# Nanobody recognition of an SRPBCC family protein

The target was an SRPBCC family protein from Actinomycetota.

Target sequence: MADVRVSKHYELPAQKMWDRIGDPSKLSEWHPAIEKTEMLDDGKRRINTVVGGALVSETILEQADRHHTFRIDDSPLPVGNLVATIRVRDEGEDACSVEWEATFEPVGVPAHEAVDLNRGFFQAGLDAL

Starting nanobody, numbered sequentially rather than by an antibody scheme: DVQLQASGGGSVQAGGSLRLSCVASQNIRAMVLIGWYRQVPGSQRERVALILFGIIEYAGSVEGRFTISRDNAKNSIYLQMNNLKPEDSAVYYCRAYNRKSYWGQGTQVTVSS

Backbone model:
């Protein structure tokens, strides 16, 4: 079992950030690695097309105020049983942070390689906000 | 299966430049990771430059000196290496990945002081 966690601070109110990233169907609107996001099964499943055309399929496990959790069901990445949560934390009137974390089993590669790939994916998204 | 053929290595003086090429037997557009690694005898392969989900990353030791690029129409991956240093001497391997890794055979880069 491996884990990854990235976090970044922003100079805007938490609600403004949540308005931008809180809807799972909008991932492609802000994450630079995602070309297209489609919701299926009344929003219970998500299909992302990454840059280059590969598909990632996911189940939405929980949607709550200021966080949501999903599981990757199929991915080209060397991971199994990946469960991730993205969360916005209130840090005052004009500040927030976003935290993106996951647990998973590395598949077919050393654990540090799977961690580095997932860290890179999460960090790229946070850096684009 | 995708076959990768690396070329462009050679000997150069410190401060010089080389351009590595890697030609794939099939379309590389769908690869989620493409890039270059290097290995010195007795050490593990180390990352040099990657394009992961379209996002470019460099090892700190080469940032600002090396540039990775791709030409999907030619199924090719390139590494432009400028201001080479003796510590850049290694065998350079190209890699492409989508669920499975494909590796080139390597091309030797030797930088003399």

Every structure here was predicted, and every verdict on binding was computed from those structures rather than measured.

## CDR2 and the target's L77 and L117

The first variant, L52→F in CDR2, ranked better than the starting design. The leucine had rested against the target's helical L117. Phenylalanine kept that contact and also reached target L77 in a loop, suggesting that the larger ring bridged the two hydrophobic side chains.

Elsewhere, binder L33 met target L117, binder Y37 formed a hydrogen bond to target E113, and binder R47 formed a salt bridge with target D116. Binder Y97 lost its hydrogen bond to the backbone of target P76. The mutation was carried forward.

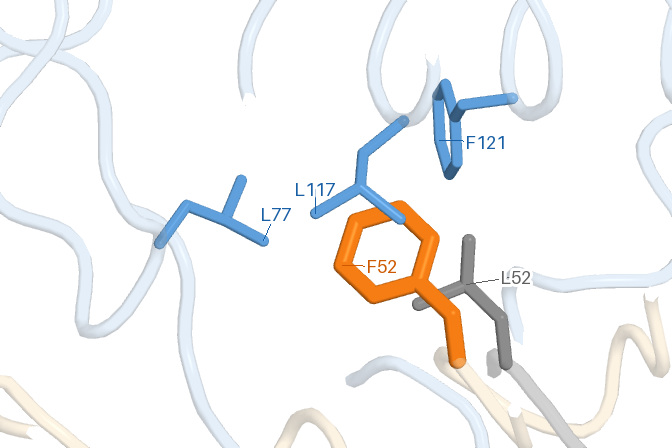
L52→F is shown with the old side chain in gray, the new one in orange, and target L77, L117 and F121 in blue. Each close-up shows one of several predicted models, with close polar atoms joined by dashes; the discussion ignores those that don't recur across predictions.

## Around the target's G52 and G120

With A30→Y in CDR1, the modelled interaction stayed about as strong as in the best design so far. Alanine had made no steady contact, whereas tyrosine lay against target G52 and G53, and binder F53 picked up target A33. The added contacts brought no evident benefit, and alanine was retained.

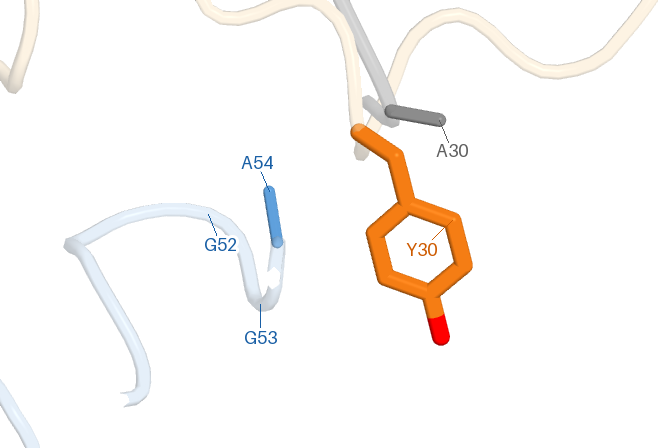
A30→Y is shown beside target G52, G53 and A54.

E57→M in CDR2 was computed to be highly favorable. Glutamate had only grazed the target's helical G120, while methionine settled against it. Binder L50 gained contact with target L117 and binder I55 with target F121, although the salt bridge from binder R47 to target D116 was lost.

A glycine leaves the helix surface exposed, which may have suited a flexible nonpolar side chain. Removing a negative charge near target D116 may also have helped. M57 joined F52 in the best design so far.

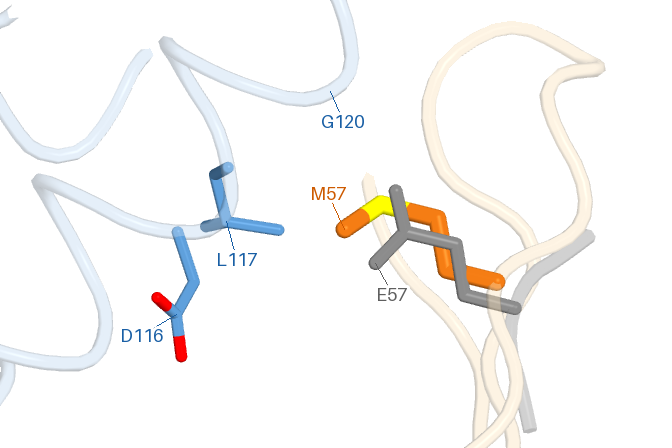
E57→M appears with target D116, L117 and G120.

A30→S in CDR1 ranked about level with this new design. Alanine now brushed target G52, and serine had no lasting contact at all, so its hydroxyl apparently found no partner on the target. The mutation was not kept.

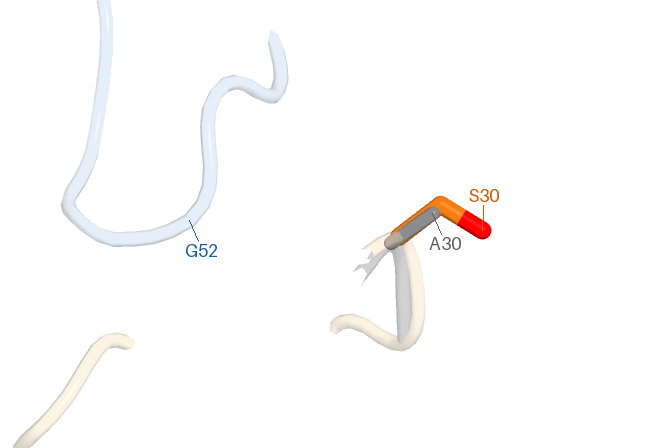
A30→S is shown near target G52.

## CDR2 and the target's V50 and F121

F53→Y in CDR2 made the modelled interaction weaker. Phenylalanine had touched target V50, L77 and F121. Tyrosine held on to V50 and L77 but lost F121, while binder Y97 gained a hydrogen bond to the backbone of target V107. The added hydroxyl probably fitted poorly among these nonpolar residues, through its bulk or the cost of shedding water. The variant was set aside.

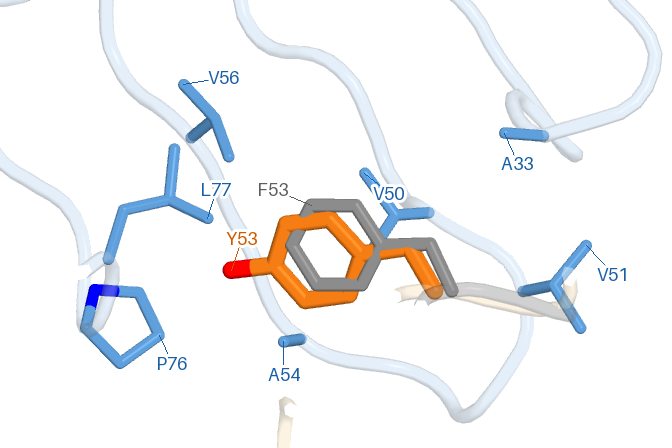
F53→Y is shown among target residues including A33, V50, V51 and L77.

F53→I, at the same position, ranked far better than the best design so far. Isoleucine kept target V50 and F121 and exchanged L77 for A33. Binder V32 and Y97 now contacted target L77, and binder F52 extended to target P78, while binder M57 lost its contact with target G120.

A compact side chain branched near the backbone seemed to fit this patch better than a ring, perhaps letting the neighboring loops settle onto the target. I53 was carried forward with F52 and M57.

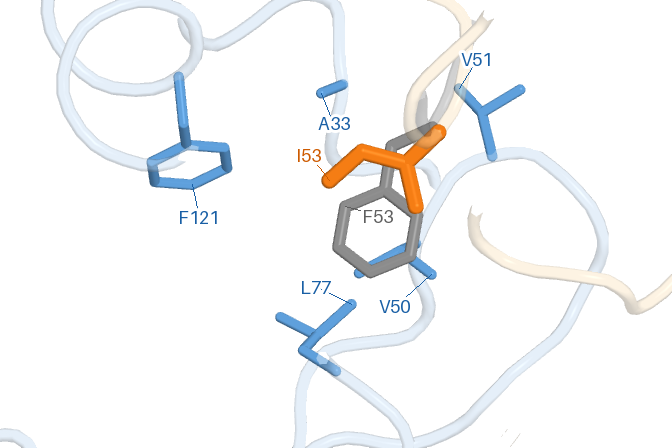
F53→I appears with target A33, V50, V51, L77 and F121.

## Along CDR2

I56→P was computed to be about neutral. Neither isoleucine nor proline engaged the target steadily, and the loop apparently tolerated proline's restricted backbone. Isoleucine stayed.

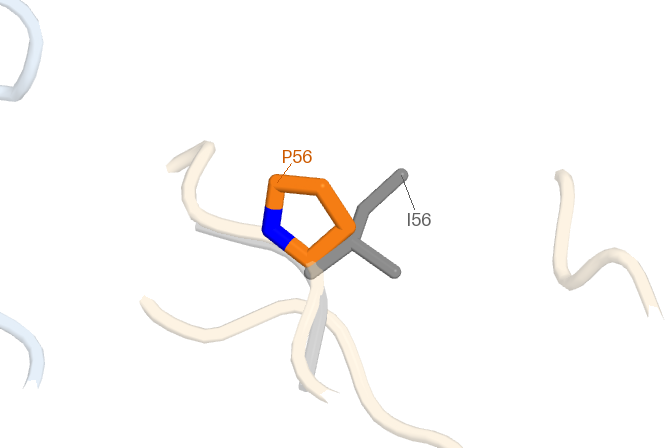
I56→P is shown with no target residue close enough to be drawn.

G54→V left the ranking essentially unchanged. Glycine had skimmed target V51, whereas valine nestled against both V51 and target A33. Binder F52 gained target F121, binder I53 gained target V51, and binder R47 regained its salt bridge with target D116. Binder I55, however, lost target A33, so valine may partly have taken over a neighbor's role. The mutation was not adopted.

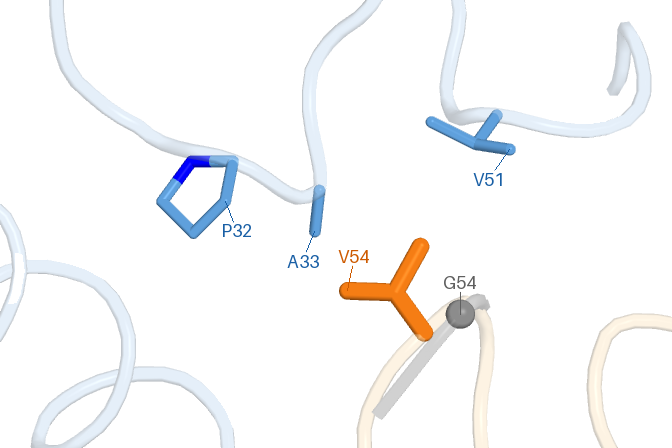
G54→V is shown beside target P32, A33 and V51.

After L50→A, the modelled interaction was about as strong as before. Shortening the side chain removed its contact with target L117, and the salt bridge between binder R47 and target D116 appeared. That bridge may have compensated, or binder L33 and F52 may have covered L117 well enough. Leucine was retained.

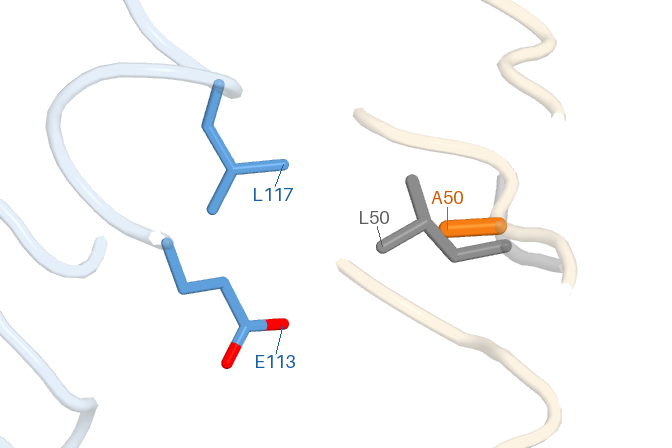
L50→A appears with target E113 and L117.

## CDR1 and the backbone of target G52

R29→S ranked about the same as the best design so far. Arginine had donated a hydrogen bond to the backbone of target G52, which the shorter serine scarcely reached. The bond seemed to contribute little, as often happens when water can replace it. Serine was not carried forward.

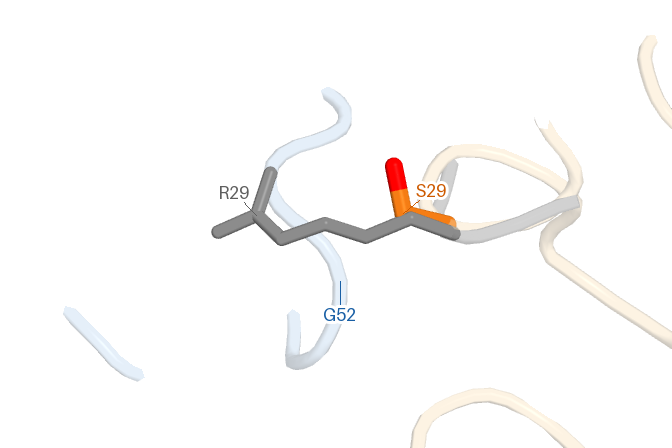
R29→S is shown next to target G52.

R29→Q was computed to be neither favorable nor unfavorable. Glutamine leaned against target G52 without arginine's hydrogen bond, again suggesting that neither the bond nor the positive charge was essential. Arginine remained.

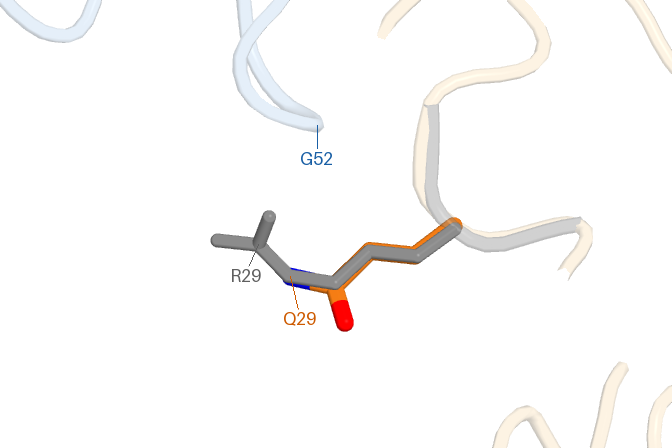
R29→Q is shown with target G52.

## The target helix at E113 and L117

R95→K in CDR3 made no appreciable difference to the modelled interaction. Lysine preserved arginine's salt bridge with target E113, so either positively charged group appeared to serve. The design kept arginine.

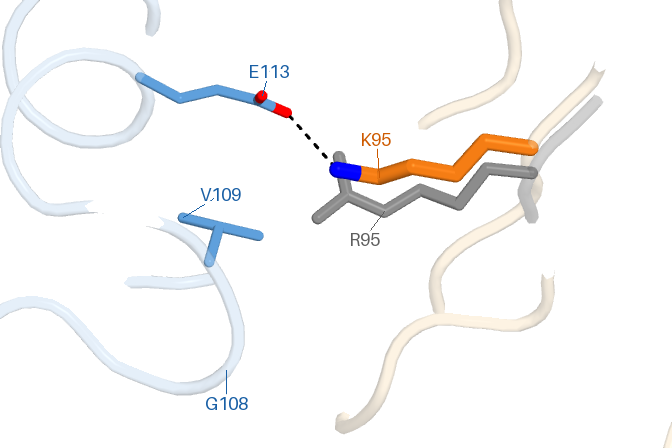
R95→K appears with target G108, V109 and E113.

The CDR1 variant L33→V ranked on a par with the best design so far. Leucine had pressed against target L117, but the shorter valine made only glancing contact, and binder F52 lost target P78. The contacts did not explain why these losses were tolerated. Valine was not adopted.

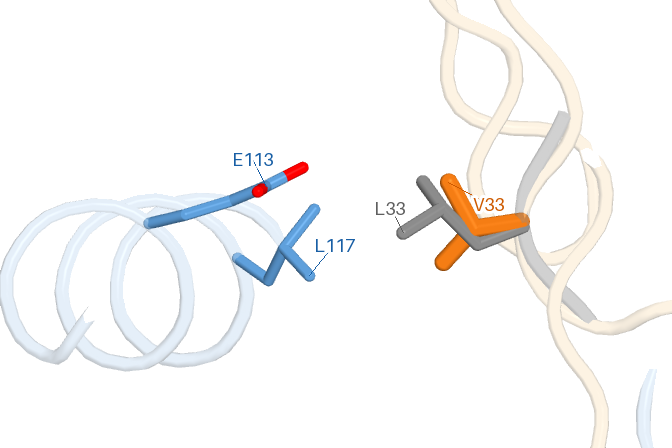
L33→V is shown beside target E113 and L117.

## The target's A33, V50 and F121 patch

I53→V in CDR2 was computed to be roughly neutral. Like isoleucine, valine contacted target A33, V50 and F121, and binder F52 also gained F121. Both side chains are nonpolar and branch at the beta carbon, which supported the idea that this shape suited the patch. Isoleucine stayed in place.

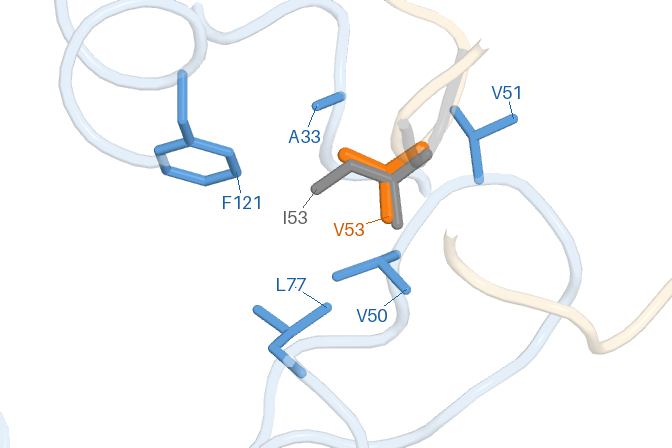
I53→V is shown among target A33, V50, V51, L77 and F121.

With I53→K, the modelled interaction got much weaker. Lysine lay along target V50 and F121 and reached L77, but lost A33. Its hydrocarbon stem could still make contacts, yet it brought a charge into a nonpolar patch without gaining a salt bridge. That charge and the loss of the compact, branched shape were the likely costs. The variant was discarded.

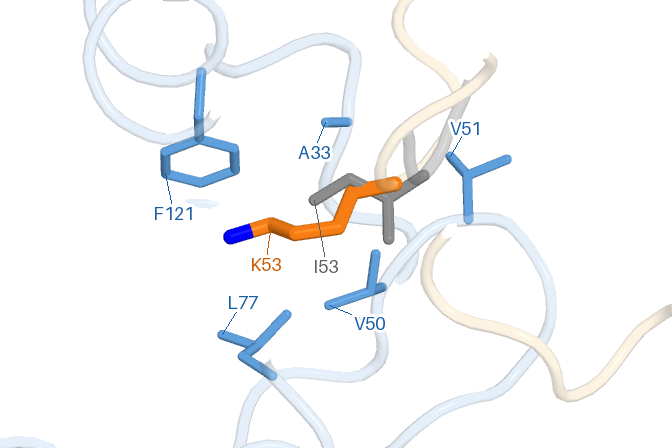
I53→K appears with target A33, V50, V51, L77 and F121.

## Beside the target's P76 and L117

N98→L in CDR3 ranked neither better nor worse. Asparagine had lightly touched target P76, and leucine made fuller contact. Binder V32 and R99 already lay against that proline, which may have left little to gain. Asparagine was kept.

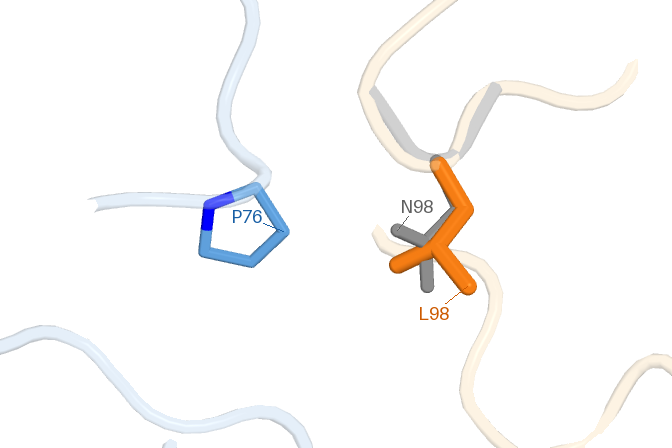
N98→L is shown near target P76.

L50→M in CDR2 left the modelled interaction about the same. Methionine met target L117 as leucine had. Together with the alanine variant, this suggested a position tolerant of nonpolar side chains of different sizes. The mutation was not retained.

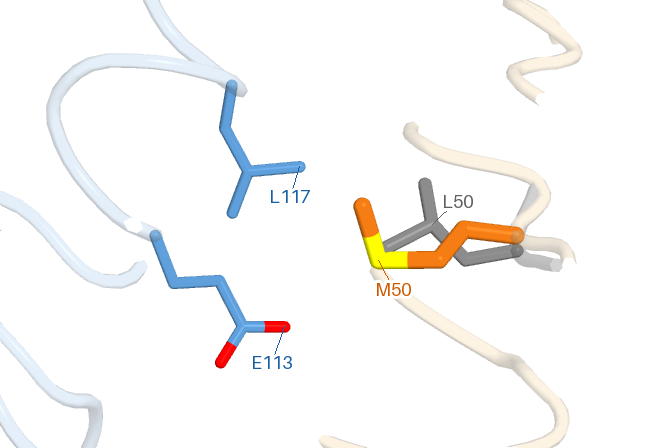
L50→M is shown with target E113 and L117.

## The whole interface

The best design overall carried L52→F/F53→I/E57→M, all in CDR2. It ranked far better than the starting nanobody, and its interface was predicted with confidence.

Final sequence: DVQLQASGGGSVQAGGSLRLSCVASQNIRAMVLIGWYRQVPGSQRERVALIFIGIIMYAGSVEGRFTISRDNAKNSIYLQMNNLKPEDSAVYYCRAYNRKSYWGQGTQVTVSS

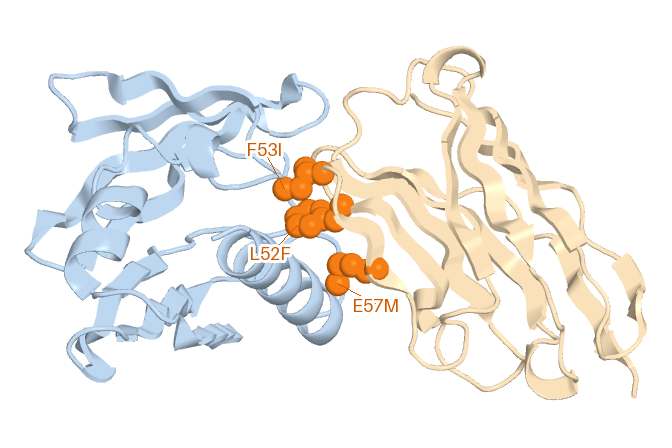
The final complex is shown with the target in pale blue, the binder in pale orange, and the side chains that differ from the start as orange spheres.

The predictions favored a nonpolar CDR2 surface shaped to the target. Binder position 52 did better with an aromatic ring spanning target L77 and L117. Position 53 called for compact isoleucine or valine against target A33, V50 and F121. At position 57, methionine was strongly preferred to glutamate, and it ended up against target D116.

Around this core, binder I55 contacted target A33, F121 and A124, while binder V32 and Y97 covered the target loop from P76 to P78. Binder Y37 and a positive side chain at position 95 engaged target E113, and binder R99 paired with target D74 and the nearby backbone. These contacts were present in the final model, but their individual worth was not isolated.

The predictions argued against an aromatic ring or lysine at binder position 53, and against glutamate at 57. They were largely indifferent to the mutations tried at binder positions 29, 30, 33, 50, 54, 56 and 98, even when contacts were added. What they favored was a match of shape and polarity at binder positions 52, 53 and 57.